# Designing a minibinder against a pentapeptide repeat protein

The target is a pentapeptide repeat-containing protein, possibly a single domain of it, from a Euryarchaeota archaeon. Its site is a stretch of loops rich in aromatic and acidic side chains.

Target sequence: MDADLKYADIRFTDLTGADLRYADLTYAYLNYADLTNADFQDADLANAVLNYADLTNADFQDADLEDATLVEADLKFAKFSGATVTDANFDDTYWHETMWTDGVRYDTNQA

Starting binder, 69 residues: SAEEAFRLYLEEGVEALSRATRDAIRNPAPFRRAIERAAADARENGEDGLSEEQFLALYRRFVKKSLRR

Backbone model:
């Protein structure tokens, strides 16, 4: 919690269930990481790259994802209620029961 | 094993992965696509393709997904 991971290269890392609340992950590279069940509440992910990550059941409540890229990330059961997603790239993400920024669960990409 | 799958990948290419992972990965097509994309990304960043460590990380991730069903 409160980790400083700005510009960190944590691609391909197994971070299943990681507690990343309040972390500074701005400009971090999380490509291909296993982030299943990770807790990103209130984290700063502005400009982070999460392409191809497994974000199943990850919690992004109130996280800042401005300009982040999540191309082809797996978002099944992920939660984005209250998150900032301005200019973020959610292209080709996988949705099932995904809680979007409005607090509603969808099976299709709402970004 | 993961290491054996990596050796076959290096020797025969991505096409061998379905055969090499049959016992461990229930749905091999998404795994093959992930490997192909990661190798391409590595080359775009000036690397010589996918490292063994990166391959093993993806292999283990997809094995875990197969156990979930």
């Amino acid at each position: 919690m409160d980790a400083d991971l700005k510009y960190a290269d944590i691609r391909f890392t197994d971070l299943t269930g990681a507690d990343l609340r309040y972390a500074d992950l701005t400009y971090a590279y999380l490509n291909y990481a296993d982030l299943t069940n990770a807790d990103f509440q209130d984290a700063d992910l502005a400009n982070a790259v999460l392409n191809y990550a497994d974000l199943t059941n990850a919690d992004f409540q109130d996280a800042d994802l401005e300009d982040a890229t999540l191309v082809e990330a797996d978002l099944k059961f992920a939660k984005f209620s209250g998150a900032t997603v301005t200019d973020a790239n959610f292209d080709d993400t996988y949705w099932h029961e995904t809680m979007w920024t409005d607090g509603v669960r969808y099976d299709t990409n709402q970004a | 094993s993961a290491e054996e799958a990596f050796r076959l990948y290096l020797e025969e290419g991505v096409e061998a992965l379905s055969r090499a992972t049959r016992d461990a990965i229930r749905n091999p097509a998404p795994f093959r696509r992930a490997i192909e994309r990661a190798a391409a990304d590595a080359r775009e960043n000036g690397e010589d393709g996918l490292s063994e460590e990166q391959f093993l990380a993806l292999y283990r991730r997809f094995v875990k997904k197969s156990l979930r069903r």

Every structure here is computed, and binding outcomes are judged from those models rather than measured. Each variant is compared with the incumbent, the best design so far. All substitutions are in the binder.

## 1. Positions 45 and 58

Problem: The starting binder has no reliable placement, so its contacts are unknown. What is the expected outcome of changing asparagine 45 to valine (helix 3) and leucine 58 to isoleucine (helix 4)?

Solution: Binding is likely impaired, and placement stays uncertain. Both new side chains branch near the backbone, which may strain their helices.

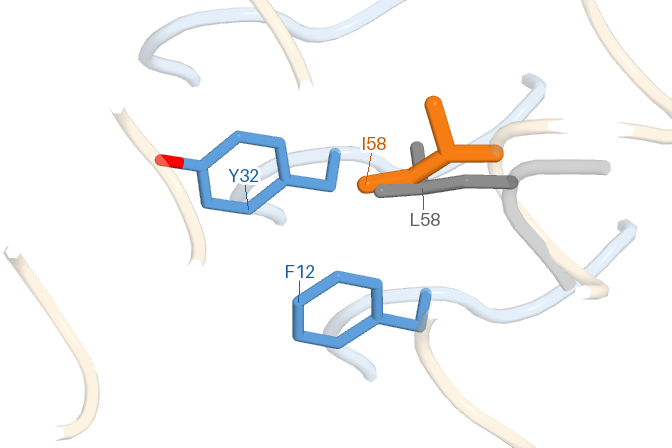
Leucine 58 to isoleucine near target Phe12 and Tyr32, with the old side chain gray, the new orange and target residues blue. The close-ups each come from a single predicted structure, whose polar contacts are dashed; the text follows the consensus of the predictions, so the two can differ.

## 2. Positions 41 and 64

Problem: Aspartate 41 to serine (helix 3) and lysine 64 to methionine (helix 4) replace residues with unknown partners. Is the predicted effect enhancing, neutral or detrimental?

Solution: Detrimental, with no dependable pose emerging. Losing a positive charge may be costly against an acidic surface.

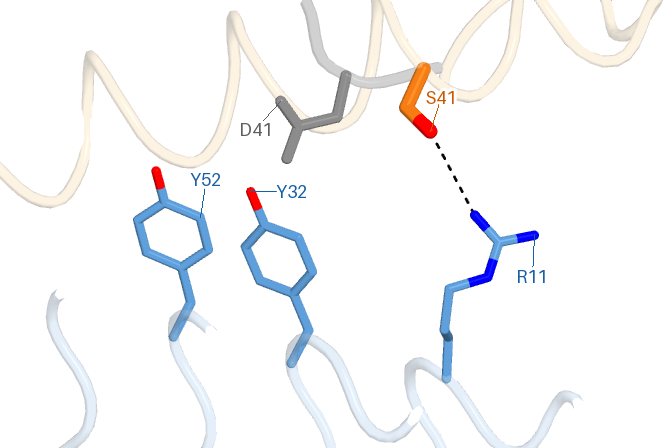
Aspartate 41 to serine, with target Arg11, Tyr32 and Tyr52.

## 3. Positions 37 and 61

Problem: Contacts are still undefined. Do arginine 37 to phenylalanine (helix 3) and arginine 61 to lysine (helix 4) make a weaker or stronger predicted partner?

Solution: Weaker, it appears. The binder remains unplaced, so contacts cannot explain why.

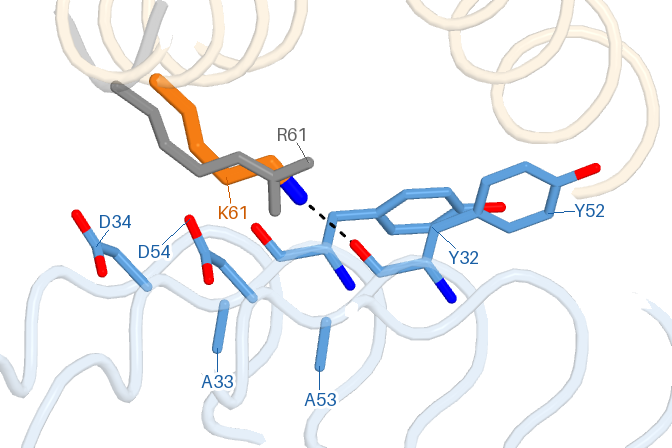
Arginine 61 to lysine, with target Tyr32, Ala33, Asp34, Tyr52, Ala53 and Asp54.

## 4. Position 54

Problem: Binder Gln54, in helix 4, has no established contact. Does glutamine 54 to histidine make the binder bind better?

Solution: Yes, predicted binding goes up, and this variant becomes the incumbent. A credible pose appears, with the histidine against target Phe12. Ring-to-ring packing plausibly helps settle the binder.

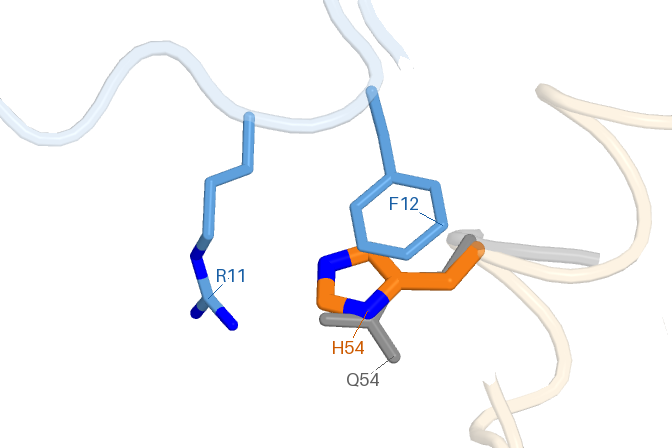
Glutamine 54 to histidine, with target Arg11 and Phe12.

## 5. Position 38

Problem: Binder Ala38, in helix 3, nestles against target Phe12 and Tyr32, and its backbone hydrogen-bonds to that tyrosine. Any benefit from alanine 38 to leucine?

Solution: None; it is a large predicted liability. The pose becomes unreliable, probably because leucine is too bulky for so close an approach.

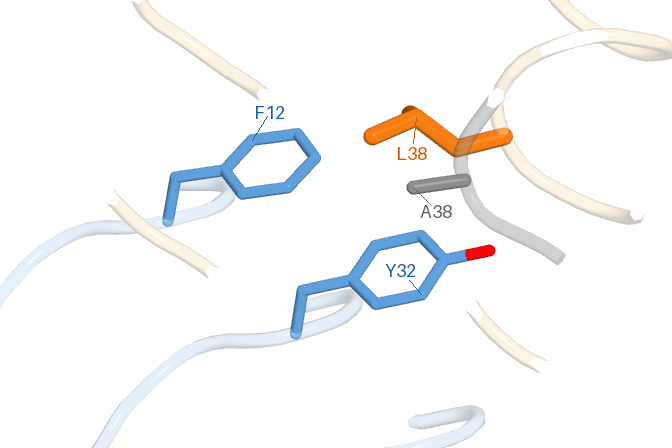
Alanine 38 to leucine, with target Phe12 and Tyr32.

## 6. Positions 34 and 65

Problem: Binder Ala34 grazes target Tyr32, while Lys65 forms salt bridges with target Asp54 and Asp74, near the like-charged Lys76. Could alanine 34 to glutamine and lysine 65 to arginine tighten the hold?

Solution: No, the modelled hold stays similar, and the incumbent remains. Glutamine hydrogen-bonds to the backbone of target Tyr52. Arginine stays near target Lys76 and keeps the Asp74 bridge but loses Asp54. Gain and loss may cancel.

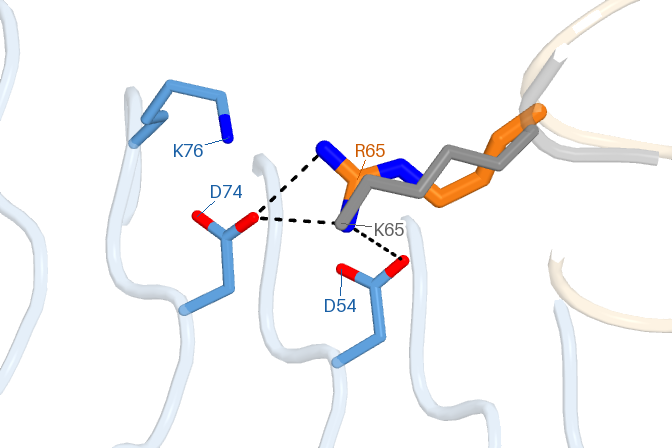
Lysine 65 to arginine, with target Asp54, Asp74 and Lys76.

## 7. Positions 38 and 68

Problem: Binder Ala38 adjoins target Phe12 and Tyr32. Arg68, in helix 4, packs and hydrogen-bonds with target Thr36 and pairs with target Asp54. What is expected from alanine 38 to leucine with arginine 68 to serine?

Solution: Binding is likely much impaired, and the placement dissolves. Leucine alone does comparable damage, so serine's share is unknown.

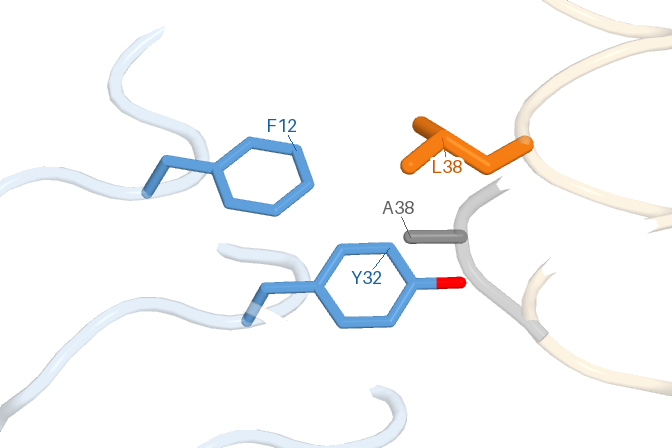
Alanine 38 to leucine, beside target Phe12 and Tyr32.

## 8. Positions 37 and 64

Problem: Binder Arg37 lies against target Tyr32 and Tyr52. Lys64 bridges target Asp14 and Asp34 and hydrogen-bonds to target Thr16. How would you classify arginine 37 to tyrosine with lysine 64 to valine?

Solution: Detrimental in the prediction, with no trustworthy pose. Valine cannot replace lysine's charged contacts, a plausible cause, though the tyrosine may contribute.

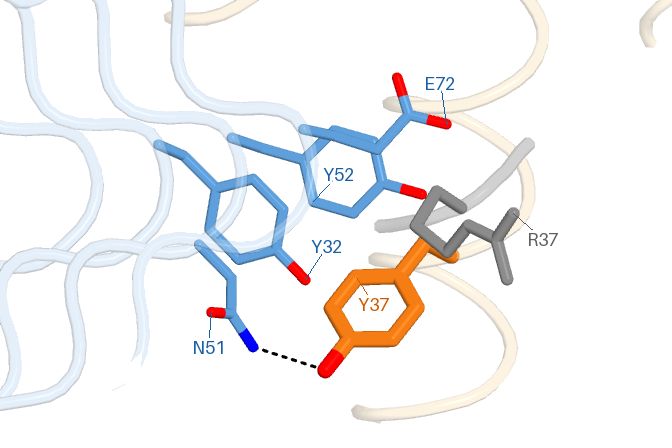
Arginine 37 to tyrosine, with target Tyr32, Asn51, Tyr52 and Glu72.

## 9. Positions 54 and 61

Problem: Binder His54 rests on target Phe12. Arg61 hydrogen-bonds to the backbone of target Tyr32, Ala33 and Tyr52, and covers target Asp34 and Asp54. Do histidine 54 to asparagine and arginine 61 to serine make a weaker or stronger partner?

Solution: Weaker, the model suggests, and the docking turns uncertain. Removing a ring and a long side chain probably leaves gaps.

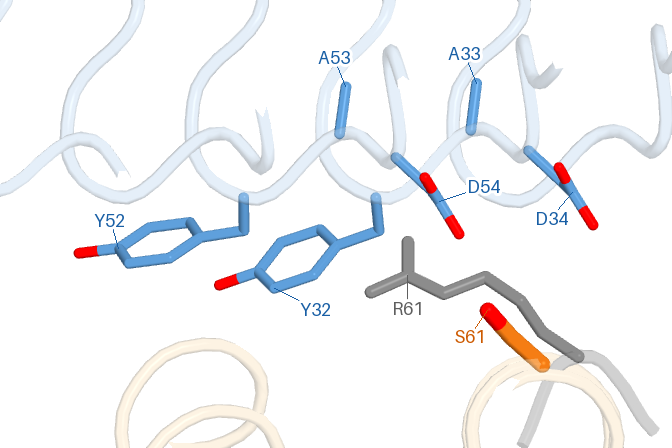
Arginine 61 to serine, with target Tyr32, Ala33, Asp34, Tyr52, Ala53 and Asp54.

## 10. Positions 34 and 56

Problem: Binder Ala34 only brushes target Tyr32, and Leu56, in helix 4, has no lasting contact. Do alanine 34 to threonine and leucine 56 to glutamate improve binding?

Solution: Yes, predicted binding rises, and both enter the incumbent. Threonine sits against target Tyr32, perhaps filling space alanine leaves open. Glutamate makes no lasting contact but could help indirectly.

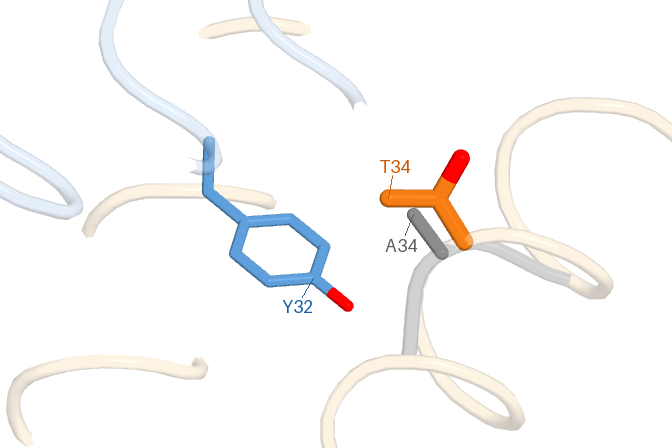
Alanine 34 to threonine, with target Tyr32.

## 11. Positions 37, 38, 57 and 69

Problem: Binder Arg37 now packs and hydrogen-bonds with target Tyr52 and pairs with target Glu72. Ala38 and Ala57 meet target Phe12, while Arg69 has no regular partner. Any benefit from arginine 37 to glutamate, alanine 38 to leucine, alanine 57 to valine and arginine 69 to methionine?

Solution: None; the predicted loss is large, and the pose is no longer credible. Leucine 38 could suffice, and glutamate may also repel target Glu72.

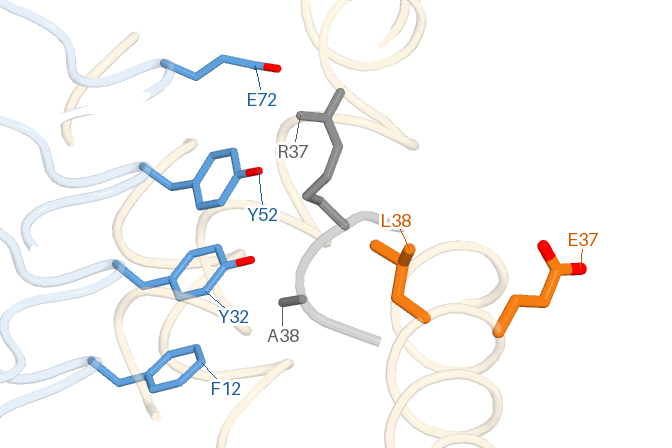
Arginine 37 to glutamate and alanine 38 to leucine, laid onto the earlier pose, with target Phe12, Tyr32, Tyr52 and Glu72.

## 12. Positions 15, 18, 34 and 54

Problem: Binder Glu15 and Ser18, in helix 2, lack stable contacts, while Thr34 touches target Tyr32 and His54 touches target Phe12. Could glutamate 15 to proline, serine 18 to aspartate, threonine 34 to alanine and histidine 54 to glutamine tighten the hold?

Solution: No, the modelled hold is far looser, without a settled placement. Reverting positions 34 and 54 probably sacrifices packing on the target's rings, and proline may disrupt helix 2.

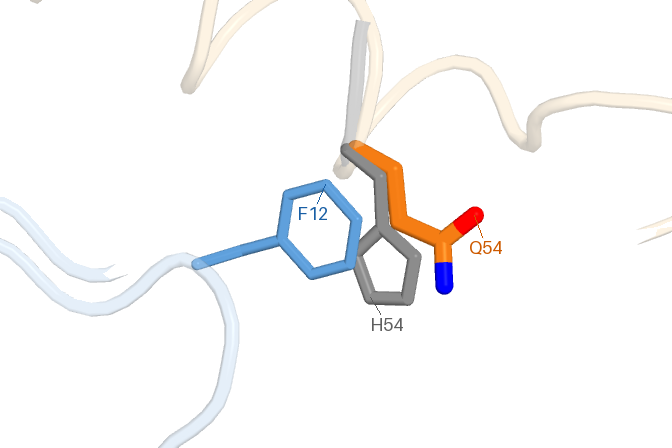
Histidine 54 to glutamine, with target Phe12.

## 13. Positions 33 and 65

Problem: Binder Arg33, in helix 3, skims target Tyr94, and Lys65 bridges target Asp54 and Asp74. What is expected from arginine 33 to phenylalanine with lysine 65 to isoleucine?

Solution: Binding is likely severely impaired, and the pose is in doubt. Arginine at 65 is tolerated in variant 6, so lost charge there is a reasonable suspect, though not isolated.

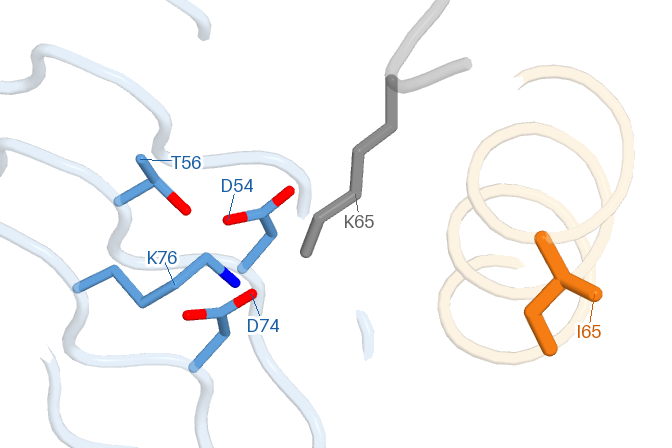
Lysine 65 to isoleucine, laid onto the earlier pose, with target Asp54, Thr56, Asp74 and Lys76.

## 14. Position 61

Problem: Binder Arg61 reaches across target Asp34 and Asp54 and hydrogen-bonds to the target backbone. Is arginine 61 to tyrosine enhancing, neutral or detrimental?

Solution: Strongly detrimental, as computed. No convincing placement survives. A broad, rigid ring may not fit where a flexible chain does.

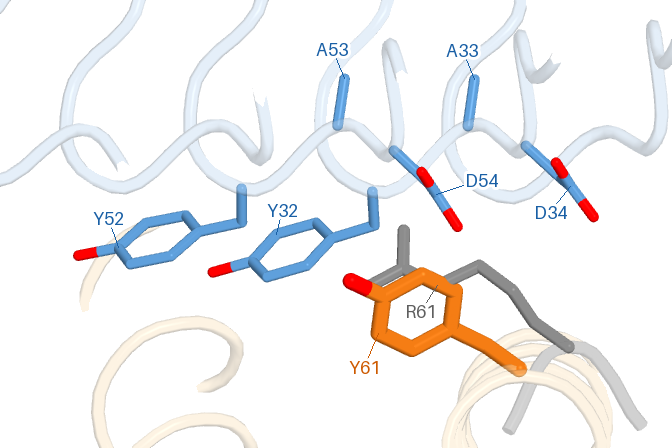
Arginine 61 to tyrosine, with target Tyr32, Ala33, Asp34, Tyr52, Ala53 and Asp54.

## 15. Positions 61 and 69

Problem: Binder Arg61 makes those same contacts, and the terminal Arg69 has none that persist. Do arginine 61 to methionine and arginine 69 to glutamine make a weaker or stronger partner?

Solution: Stronger, the prediction indicates, and both join the incumbent. Methionine lies on target Asp34 without the backbone hydrogen bonds, glutamine stays unengaged, and binder Arg68 gains a salt bridge to target Asp54. Shape may matter more than charge at 61, although neither substitution is tested alone.

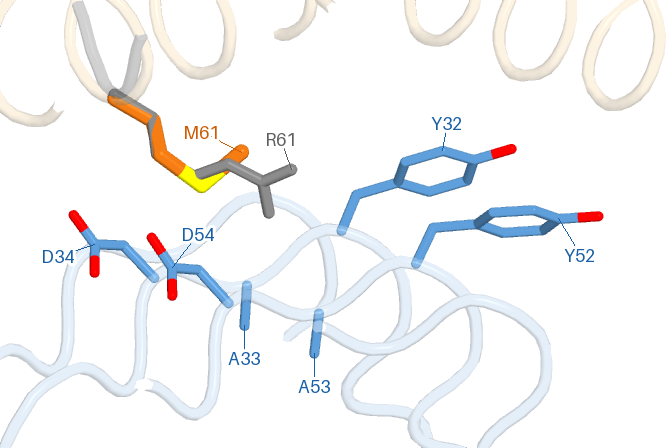
Arginine 61 to methionine, with target Tyr32, Ala33, Asp34, Tyr52, Ala53 and Asp54.

## 16. Positions 10, 26, 30 and 33

Problem: Binder Leu10 (helix 1), Arg26 (a loop), Pro30 and Arg33 (both helix 3) make no consistent contact in the incumbent. Do leucine 10 to glutamate, arginine 26 to serine, proline 30 to arginine and arginine 33 to serine improve binding?

Solution: Yes, predicted binding rises greatly, and all four are kept. Arg30 forms a salt bridge with target Asp74 and leans on target Tyr94, while the other three stay unengaged. Binder Thr34 also reaches target Tyr52. Arg30 is the likeliest contributor, but its effect is not isolated.

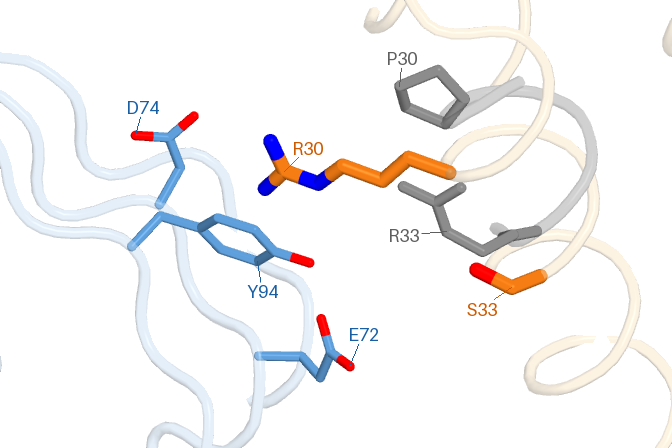
Proline 30 to arginine and arginine 33 to serine, with target Glu72, Asp74 and Tyr94.

## What this target wants

Variant 16 is the best overall, with a confidently modelled interface and far better predicted binding than the start.

Final binder: SAEEAFRLYEEEGVEALSRATRDAISNPARFRSTIERAAADARENGEDGLSEEHFEALYRMFVKKSLRQ

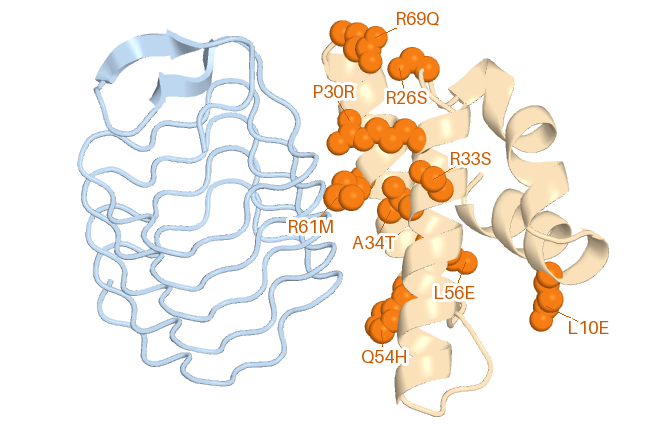
The final complex, with the target pale blue, the binder pale orange and side chains that differ from the start as orange spheres.

The predictions favor close packing by helices 3 and 4 on the target's aromatic rings. Binder His54, Leu50, Ala57, Leu58 and a small Ala38 surround target Phe12. Binder Thr34 and Arg37 meet target Tyr52, while Thr34, Ala38, Leu58 and the hydrogen-bonding Asp41 engage target Tyr32.

They also favor long, positive side chains facing the target's aspartates: binder Arg30 at Asp74, Lys64 at Asp14 and Asp34, Lys65 at Asp54 and Asp74, and Arg68 at Asp54. Position 61 appears to suit a slender, flexible chain such as methionine.

The models argue against leucine at binder position 38 and tyrosine at 61. Less certainly, because those substitutions come in combinations, they disfavor giving up the ring at 54 or the positive charge at 37, 64 or 65.